The starting design is a 67-residue helical minibinder modelled against a ribosomal protein of the L7Ae/L30e/S12e/Gadd45 family from Aminomonas paucivorans.

Target sequence: MEGGPKREERILGCLGILRRMGALVPGQDRVERALRSSGKWLVLFAEDTNGAVLRRLGALAARQGATIRPLKGIDRRLLGERLGLRPVQVLALPADEPLAERLSGWCDEGSDVHEQNQGV

Starting design: MSEEEERRRRYRILKRKLRELFRELRKRGEISDFEIELLEDLFDWLVRKNQIRSPEDVERFVETYRQ

In silico complex, binder last:
């Protein structure tokens, strides 16, 4: 029997810390500005992100070499509630932020490795 | 003393202070073991970037989390 918080709670707790510490960039416009600036980013999309937003910011993130992860199981309303914000579709944080690797790993737990291991 | 040895000594002093503050928060039920784990990763990174350099910086780090 596992101890500690479930995957989604680990992600949300971690995002909450990042917000409190000022390391989280929330929202479509702010994330776009971050992606166009210098540095490398981890970009997180809520499960219910609008498809046009996902395609546009996803393409920009890819051009800038950012890491992209969907937040399976976590929608914009839940993100807003847990972060003290209005519902939010997209977040970013610096990829070299130490918690970025943890977040990516937890996001991958929900996606299973079959998508990554099958190549293109 | 080499810079590496001085850096390690400073890190030990700062980490001890951090753990003292976390121990107090844990006693009051204000922080979980999971949260401590994450904050220690962030703390270590900020020390390596020379952004946490003194016990007073450690106090500010913890206070920022609490707000």
């Amino acid at each position: 029997m596992e101890g500690g918080p479930k995957r989604e709670e680990r992600i949300l707790g971690c995002l909450g810390i990042l917000r409190r510490m000022g390391a989280l960039v929330p929202g479509q416009d702010r994330v776009e500005r971050a992606l166009r600036s210098s540095g490398k980013w981890l970009v997180l999309f809520a499960e219910d992100t609008n498809g046009a937003v996902l395609r546009r910011l996803g393409a920009l993130a890819a051009r800038q070499g950012a890491t992209i992860r969907p937040l399976k199981g976590i929608d914009r309303r839940l993100l807003g509630e847990r972060l003290g914000l209005r519902p939010v579709q997209v977040l970013a944080l610096p990829a070299d932020e130490p918690l970025a690797e943890r977040l990516s790993g937890w996001c991958d737990e929900g996606s299973d490795v079959h998508e990554q291991n099958q190549g293109v | 003393m080499s810079e590496e040895e001085e850096r390690r000594r400073r890190y030990r002093i700062l980490k001890r202070k951090l753990r003292e503050l976390f121990r107090e928060l844990r006693k009051r039920g204000e922080i979980s073991d999971f949260e401590i784990e994450l904050l220690e990763d962030l703390f270590d990174w900020l020390v390596r970037k020379n952004q946490i350099r003194s016990p007073e910086d450690v106090e500010r780090f913890v206070e920022t989390y609490r707000q």

The binder lays its second helix across the target. Phe34 sits against the target's Pro5, Arg10 and Trp106, and Leu38 rests among the target's Cys14, Ile17, Leu99 and Arg102. Binder Glu35 and Leu39 touch target Ile17, while binder Glu37 and Asp41 form salt bridges with target Arg102. Further along, Leu42 meets the target's Met21 and Pro98, and Trp45 lies over the target loop from Asp96 to Pro98. From the binder's third helix, Phe61 and Thr64 reach target Met21, and Tyr65 reaches target Arg20.

Nothing here is measured in a lab: the structures are predictions, and each effect is judged from how a model rates the interface. Every design is made by editing the best design so far and is compared with it.

## Design 1: position 41

The edit is aspartate 41 to tyrosine, and predicted affinity falls. The aspartate forms a salt bridge with target Arg102, whereas the tyrosine lies against the target's Pro98, Leu99 and Arg102. Binder Leu38 also loses touch with that arginine. The new ring apparently does not repay the lost charge pair, perhaps because it is bulky for this spot. The starting design stays.

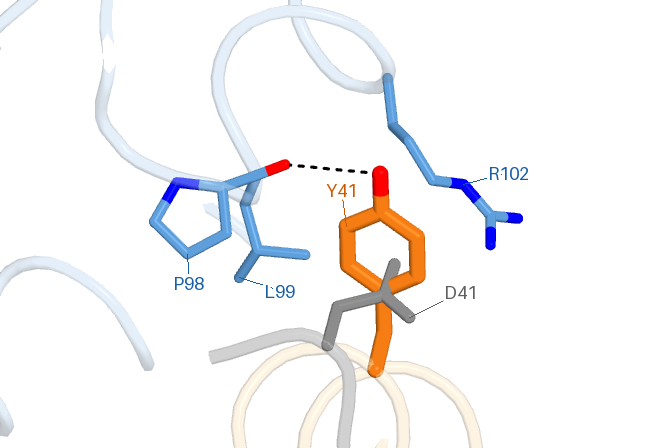
Aspartate 41 to tyrosine beside target Pro98, Leu99 and Arg102, with the old side chain gray, the new one orange and the target's residues blue. In every panel, a dashed line is a polar contact in that particular model; some don't hold up in repeat predictions, and the text doesn't count them.

## Design 2: positions 37, 38 and 61

Glutamate 37 to serine, leucine 38 to methionine and phenylalanine 61 to asparagine together give a predicted loss. Ser37 holds target Arg102 with a hydrogen bond in place of a salt bridge. Met38 keeps the leucine's partners and adds target Trp106, and Asn61 still touches target Met21.

Elsewhere, contacts shift both ways: binder Leu39 gains target Met21, for example, while binder Thr64 loses it and Phe34 loses target Pro5. The missing charge at 37 or the missing ring at 61 could be the cost, but the edits cannot be separated. None is kept.

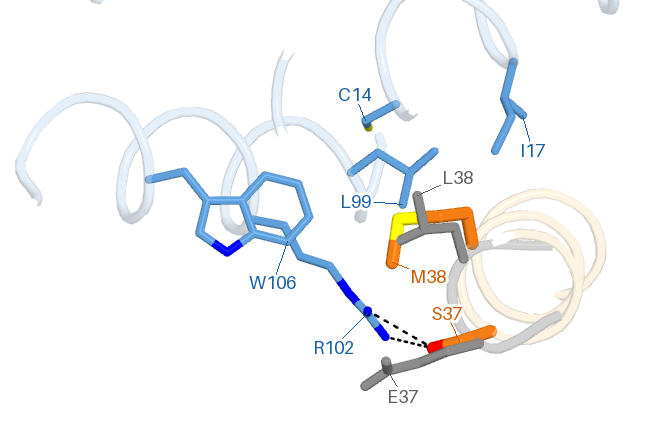
Leucine 38 to methionine and glutamate 37 to serine, with target Cys14, Ile17, Leu99, Arg102 and Trp106.

## Design 3: positions 34 and 37

With phenylalanine 34 to leucine and glutamate 37 to alanine, predicted affinity decreases sharply. The model can no longer place the binder reliably, so there are no new contacts to read. Leucine offers the target's Pro5, Arg10 and Trp106 less surface than a flat ring, and alanine cannot pair with target Arg102. Either may contribute, and both edits are dropped.

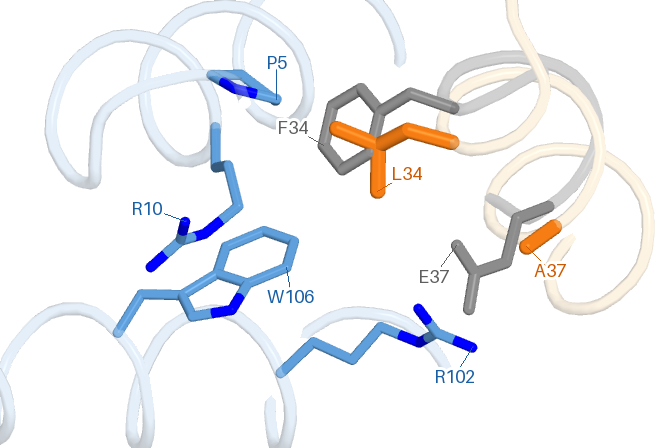
Phenylalanine 34 to leucine and glutamate 37 to alanine, with target Pro5, Arg10, Arg102 and Trp106.

## Design 4: positions 39, 42 and 61

This design combines leucine 39 to phenylalanine, leucine 42 to proline and phenylalanine 61 to aspartate, and scores far below the starting design. Its placement on the target is uncertain. The original side chains cover the target's Ile17, Met21 and Pro98. Proline tends to break a helix, and aspartate puts a charge where a ring met methionine, so both are plausible causes. The effect of Phe39 is unknown, and nothing is carried forward.

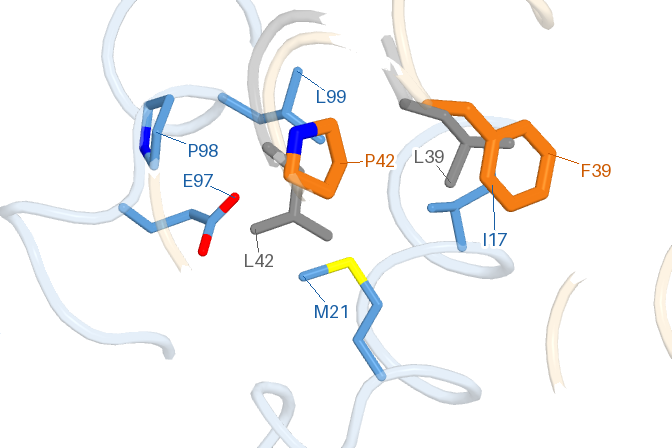
Leucine 42 to proline and leucine 39 to phenylalanine, with target Ile17, Met21, Glu97, Pro98 and Leu99.

## Design 5: position 42

Changing leucine 42 to lysine is expected to enhance affinity. The lysine keeps the leucine's contacts with target Met21 and Pro98 and adds a salt bridge to target Glu97. Its hydrocarbon stem can stand in for a nonpolar residue while its charged tip reaches the acidic loop, which probably explains the predicted gain. This becomes the best design so far.

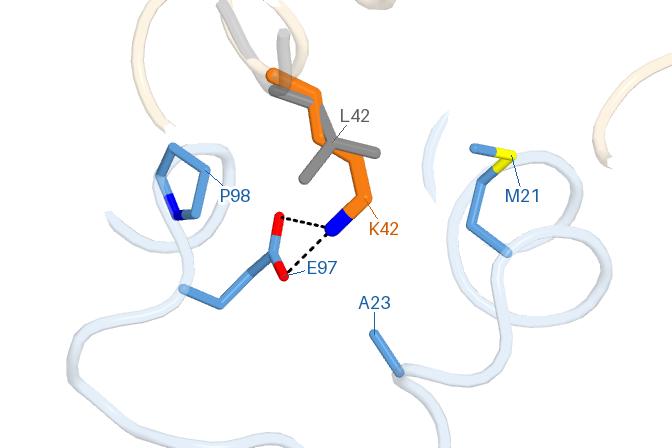
Leucine 42 to lysine, with target Met21, Ala23, Glu97 and Pro98.

## Design 6: positions 34, 35 and 45

Phenylalanine 34 to glutamine, glutamate 35 to methionine and tryptophan 45 to methionine bring a large predicted loss. No dependable arrangement of the complex emerges. Before the edits, these residues touch the target's Pro5, Arg10 and Trp106 (from 34), Ile17 (from 35) and Pro98 (from 45). A flexible, polar glutamine seems a poor substitute for the ring at 34, though the methionines may share the blame. The Lys42 design stands.

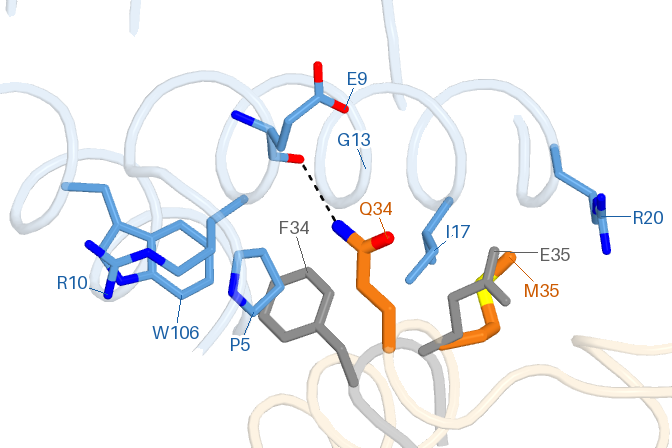
Phenylalanine 34 to glutamine and glutamate 35 to methionine, with target Pro5, Glu9, Arg10, Gly13, Ile17, Arg20 and Trp106.

## Design 7: positions 34, 37 and 61

The edits are phenylalanine 34 to tryptophan, glutamate 37 to glutamine and phenylalanine 61 to tyrosine. Predicted affinity falls steeply. Trp34 keeps the old ring's partners and adds target Gly13, and Tyr61 stays on target Met21. Binder Lys42 gains target Leu99, but neutral Gln37 lets go of target Arg102, as does binder Leu38.

Losing hold of that arginine may matter, and the larger ring may fit less well than its contacts suggest. The contacts alone do not account for so large a drop. The edits are discarded.

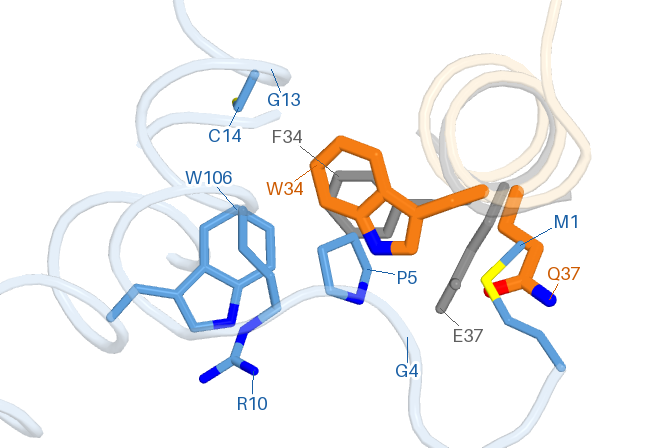
Phenylalanine 34 to tryptophan and glutamate 37 to glutamine, with target residues including Pro5, Arg10, Gly13 and Trp106.

## Design 8: positions 34, 38 and 65

After phenylalanine 34 to histidine, leucine 38 to glycine and tyrosine 65 to arginine, the design scores far below the best design so far. The model is unsure where it would sit. Glycine removes the side chain that lies among the target's Cys14, Ile17, Leu99, Arg102 and Trp106. Histidine makes the ring at 34 smaller and more polar, and arginine brings a like charge toward target Arg20. Any of these could hurt, and none is retained.

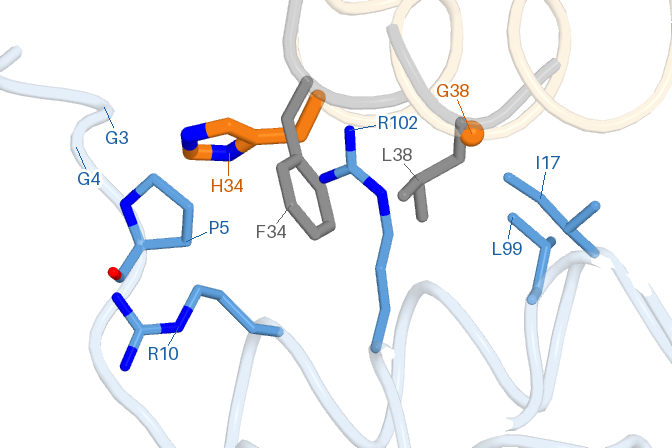
Phenylalanine 34 to histidine and leucine 38 to glycine, laid onto the earlier design's pose, with target residues including Pro5, Arg10, Ile17, Leu99 and Arg102.

## Design 9: positions 41 and 53

Pairing aspartate 41 to isoleucine with arginine 53 to threonine, this design shows a predicted gain. Ile41 trades the salt bridge to target Arg102 for nonpolar contact with target Pro98 and Leu99. Binder Glu37 and Leu38 stop nestling against the arginine, although Glu37 keeps its salt bridge. Position 53, in a binder loop, has no lasting contact with the target in either form.

Since tyrosine at 41 gives a predicted loss, nonpolar contact alone seems insufficient, and the more compact isoleucine may fit better. A contribution from Thr53 cannot be excluded. Both edits join Lys42 in the best design so far.

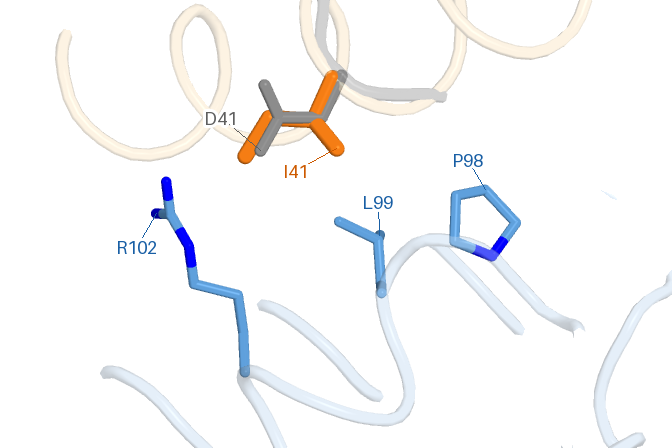
Aspartate 41 to isoleucine, with target Pro98, Leu99 and Arg102.

## Design 10: position 32

Serine 32 to threonine leaves predicted affinity about the same. Neither side chain engages the target from this binder loop, so the added methyl group presumably has little to act on. Serine stays.

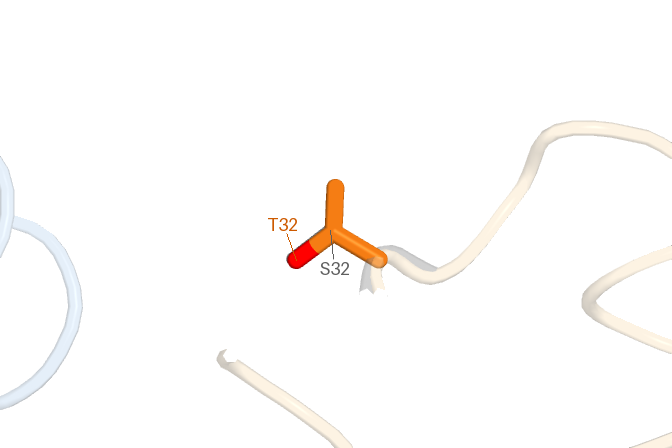
Serine 32 to threonine, with no target residue close enough to be drawn.

## Design 11: positions 34, 42 and 45

Together, phenylalanine 34 to methionine, lysine 42 to asparagine and tryptophan 45 to methionine are expected to reduce affinity greatly. The predicted complex is too uncertain to inspect. Asparagine lacks the length and charge that let lysine bridge to target Glu97. The methionines replace rings that meet the target's Pro5, Arg10 and Trp106 at one end of the helix and Pro98 at the other. Weakening both ends at once may be the cause. The edits are set aside.

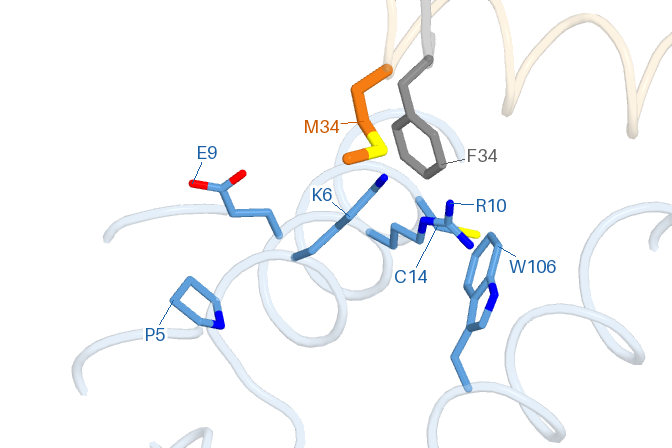
Phenylalanine 34 to methionine, with target Pro5, Lys6, Glu9, Arg10, Cys14 and Trp106.

## Design 12: position 45

With tryptophan 45 to arginine, predicted affinity decreases. The arginine keeps the tryptophan's contact with target Pro98 and adds a hydrogen bond to the backbone of target Asp96. Binder Leu39 gains target Met21 and binder Lys42 gains target Leu99, but Glu37 loses its salt bridge to target Arg102. The helix may settle differently, giving up more near the target's arginine than it gains at the loop. The edit is not kept.

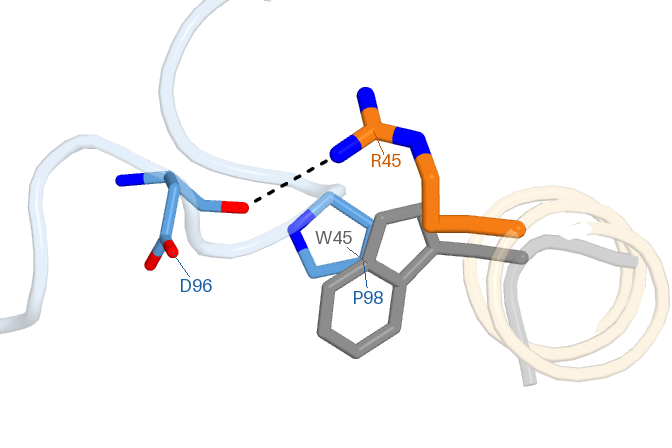
Tryptophan 45 to arginine, with target Asp96 and Pro98.

## Design 13: positions 35 and 42

Glutamate 35 to aspartate and lysine 42 to leucine result in a predicted loss. The shorter Asp35 still touches target Ile17. Leu42 keeps target Pro98 but has neither the lysine's contact with target Met21 nor its salt bridge to target Glu97. This reverses the edit of design 5, so position 42 is the likelier cause, though Asp35 is untested alone. Glu35 and Lys42 remain.

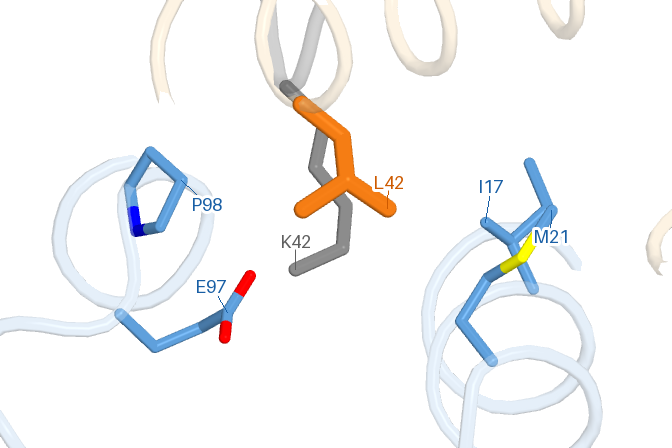
Lysine 42 to leucine, with target Ile17, Met21, Glu97 and Pro98.

## Design 14: positions 34 and 65

On making phenylalanine 34 to serine and tyrosine 65 to aspartate, predicted affinity falls a long way. The model finds no convincing position for the binder. Serine is too small to cover the target's Pro5, Arg10 and Trp106. Aspartate could in principle pair with target Arg20, but it lacks the ring that lies against that residue and target Ile17. The loss of aromatic surface is a likely explanation, and neither edit goes forward.

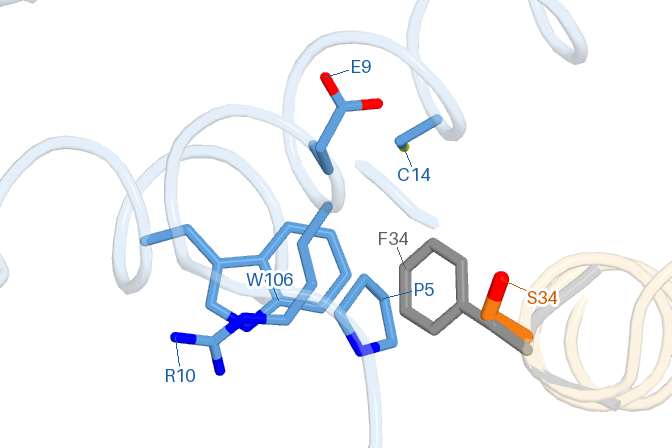
Phenylalanine 34 to serine, laid onto the earlier design's pose, with target Pro5, Glu9, Arg10, Cys14 and Trp106.

## Design 15: positions 11, 22 and 45

The edits are tyrosine 11 to histidine, phenylalanine 22 to leucine and tryptophan 45 to glycine, and predicted affinity rises. Positions 11 and 22, in the binder's first helix, stay out of regular contact with the target. Gly45 only grazes target Pro98, which the tryptophan rested on, and binder Lys42 moves from target Pro98 to Leu99. Binder Lys49 now forms a salt bridge with target Asp96 and a hydrogen bond to its backbone.

Removing the large side chain may give Lys49 access to the loop, which the long arginine of design 12 would not. The first-helix edits could also act indirectly, so no single edit earns the credit. All three enter the best design so far.

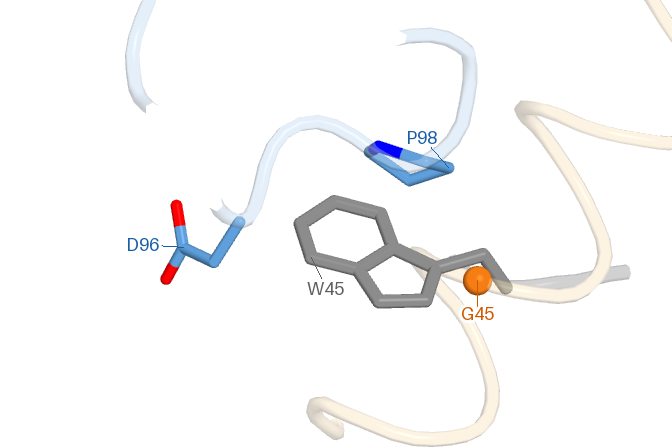
Tryptophan 45 to glycine, with target Asp96 and Pro98.

## Design 16: positions 3 and 65

Glutamate 3 to serine and tyrosine 65 to phenylalanine make little difference to predicted affinity. Position 3 does not engage the target before or after. Phe65 matches the tyrosine, lying against the target's Ile17, Arg20 and Met21 and keeping the backbone hydrogen bond with Arg20. The hydroxyl group therefore seems dispensable. The edits are not adopted.

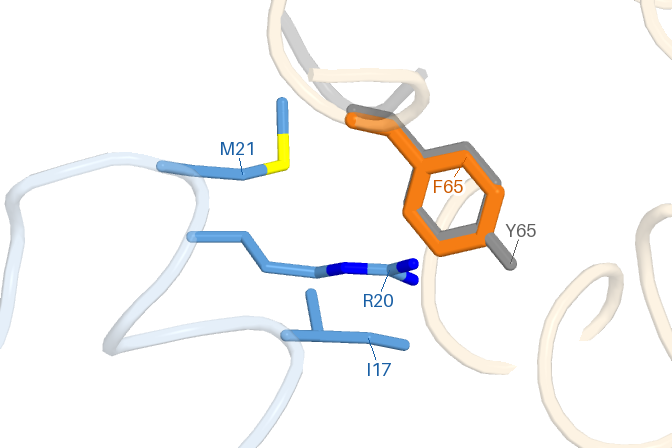
Tyrosine 65 to phenylalanine, with target Ile17, Arg20 and Met21.

## Design 17: positions 46 and 49

Carrying leucine 46 to isoleucine and lysine 49 to aspartate, this design scores below the best design so far. Either side chain at 46 just brushes target Pro98. Asp49 gives up all of the lysine's interactions with target Asp96, and binder Tyr65 loses target Met21. Turning a salt bridge into a pair of like charges is the more probable cause. Leu46 and Lys49 stay.

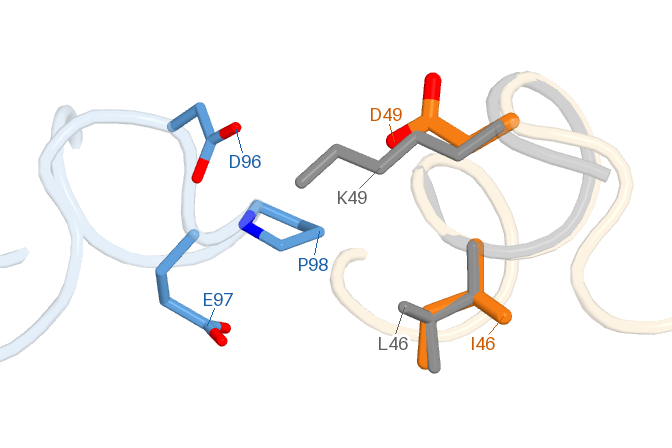
Lysine 49 to aspartate and leucine 46 to isoleucine, with target Asp96, Glu97 and Pro98.

## Design 18: positions 39, 42 and 46

Leucine 39 to asparagine, lysine 42 to glutamate and leucine 46 to glycine produce a large predicted loss. The binder has no trustworthy placement. Asparagine puts a polar group where leucine covers target Ile17 and Met21, and glutamate would be expected to repel target Glu97. Gly46 removes little contact but may loosen a helix that already has glycine at 45. These effects cannot be told apart, and the edits are dropped.

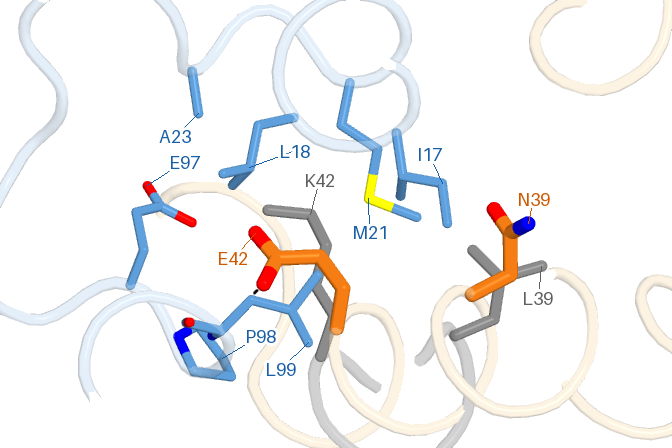
Lysine 42 to glutamate and leucine 39 to asparagine, with target residues including Ile17, Met21, Glu97 and Leu99.

## The resulting binder

Design 15 is the best overall. It scores far above the starting design, and its interface is predicted with confidence. It carries tyrosine 11 to histidine, phenylalanine 22 to leucine, aspartate 41 to isoleucine, leucine 42 to lysine, tryptophan 45 to glycine and arginine 53 to threonine.

Final design: MSEEEERRRRHRILKRKLRELLRELRKRGEISDFEIELLEIKFDGLVRKNQITSPEDVERFVETYRQ

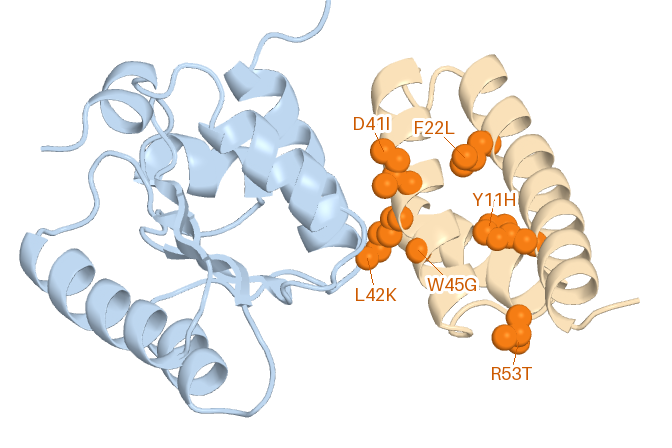
The whole final complex, with the target pale blue, the binder pale orange and the side chains that differ from the start as orange spheres.

## What the predictions favor

The predictions favor a helix with a nonpolar middle and matching charges on either side. Phenylalanine at binder position 34 covers the target's Pro5, Arg10 and Trp106. Every design that replaces it shows a large predicted loss, although it is never edited alone. Leucines at 38 and 39 and a compact isoleucine at 41 suit the surface formed by the target's Cys14, Ile17, Met21 and Leu99. On the binder's third helix, Phe61 covers target Met21, and either tyrosine or phenylalanine at 65 lies along target Arg20.

Among the charges, the favored pattern is binder Glu37 facing target Arg102, with binder Lys42 and Lys49 facing the target's Glu97 and Asp96. Lys42 has the clearest support, since it gives a predicted gain on its own. Glycine at 45 accompanies the Lys49 contact and may make room for it.

The predictions argue against tyrosine at 41 and arginine at 45, each tested alone. From combined edits, they also suggest avoiding acidic residues at 42 and 49, a neutral residue at 37, proline within the contact helix, and small or polar replacements at 34, 38, 39, 61 and 65.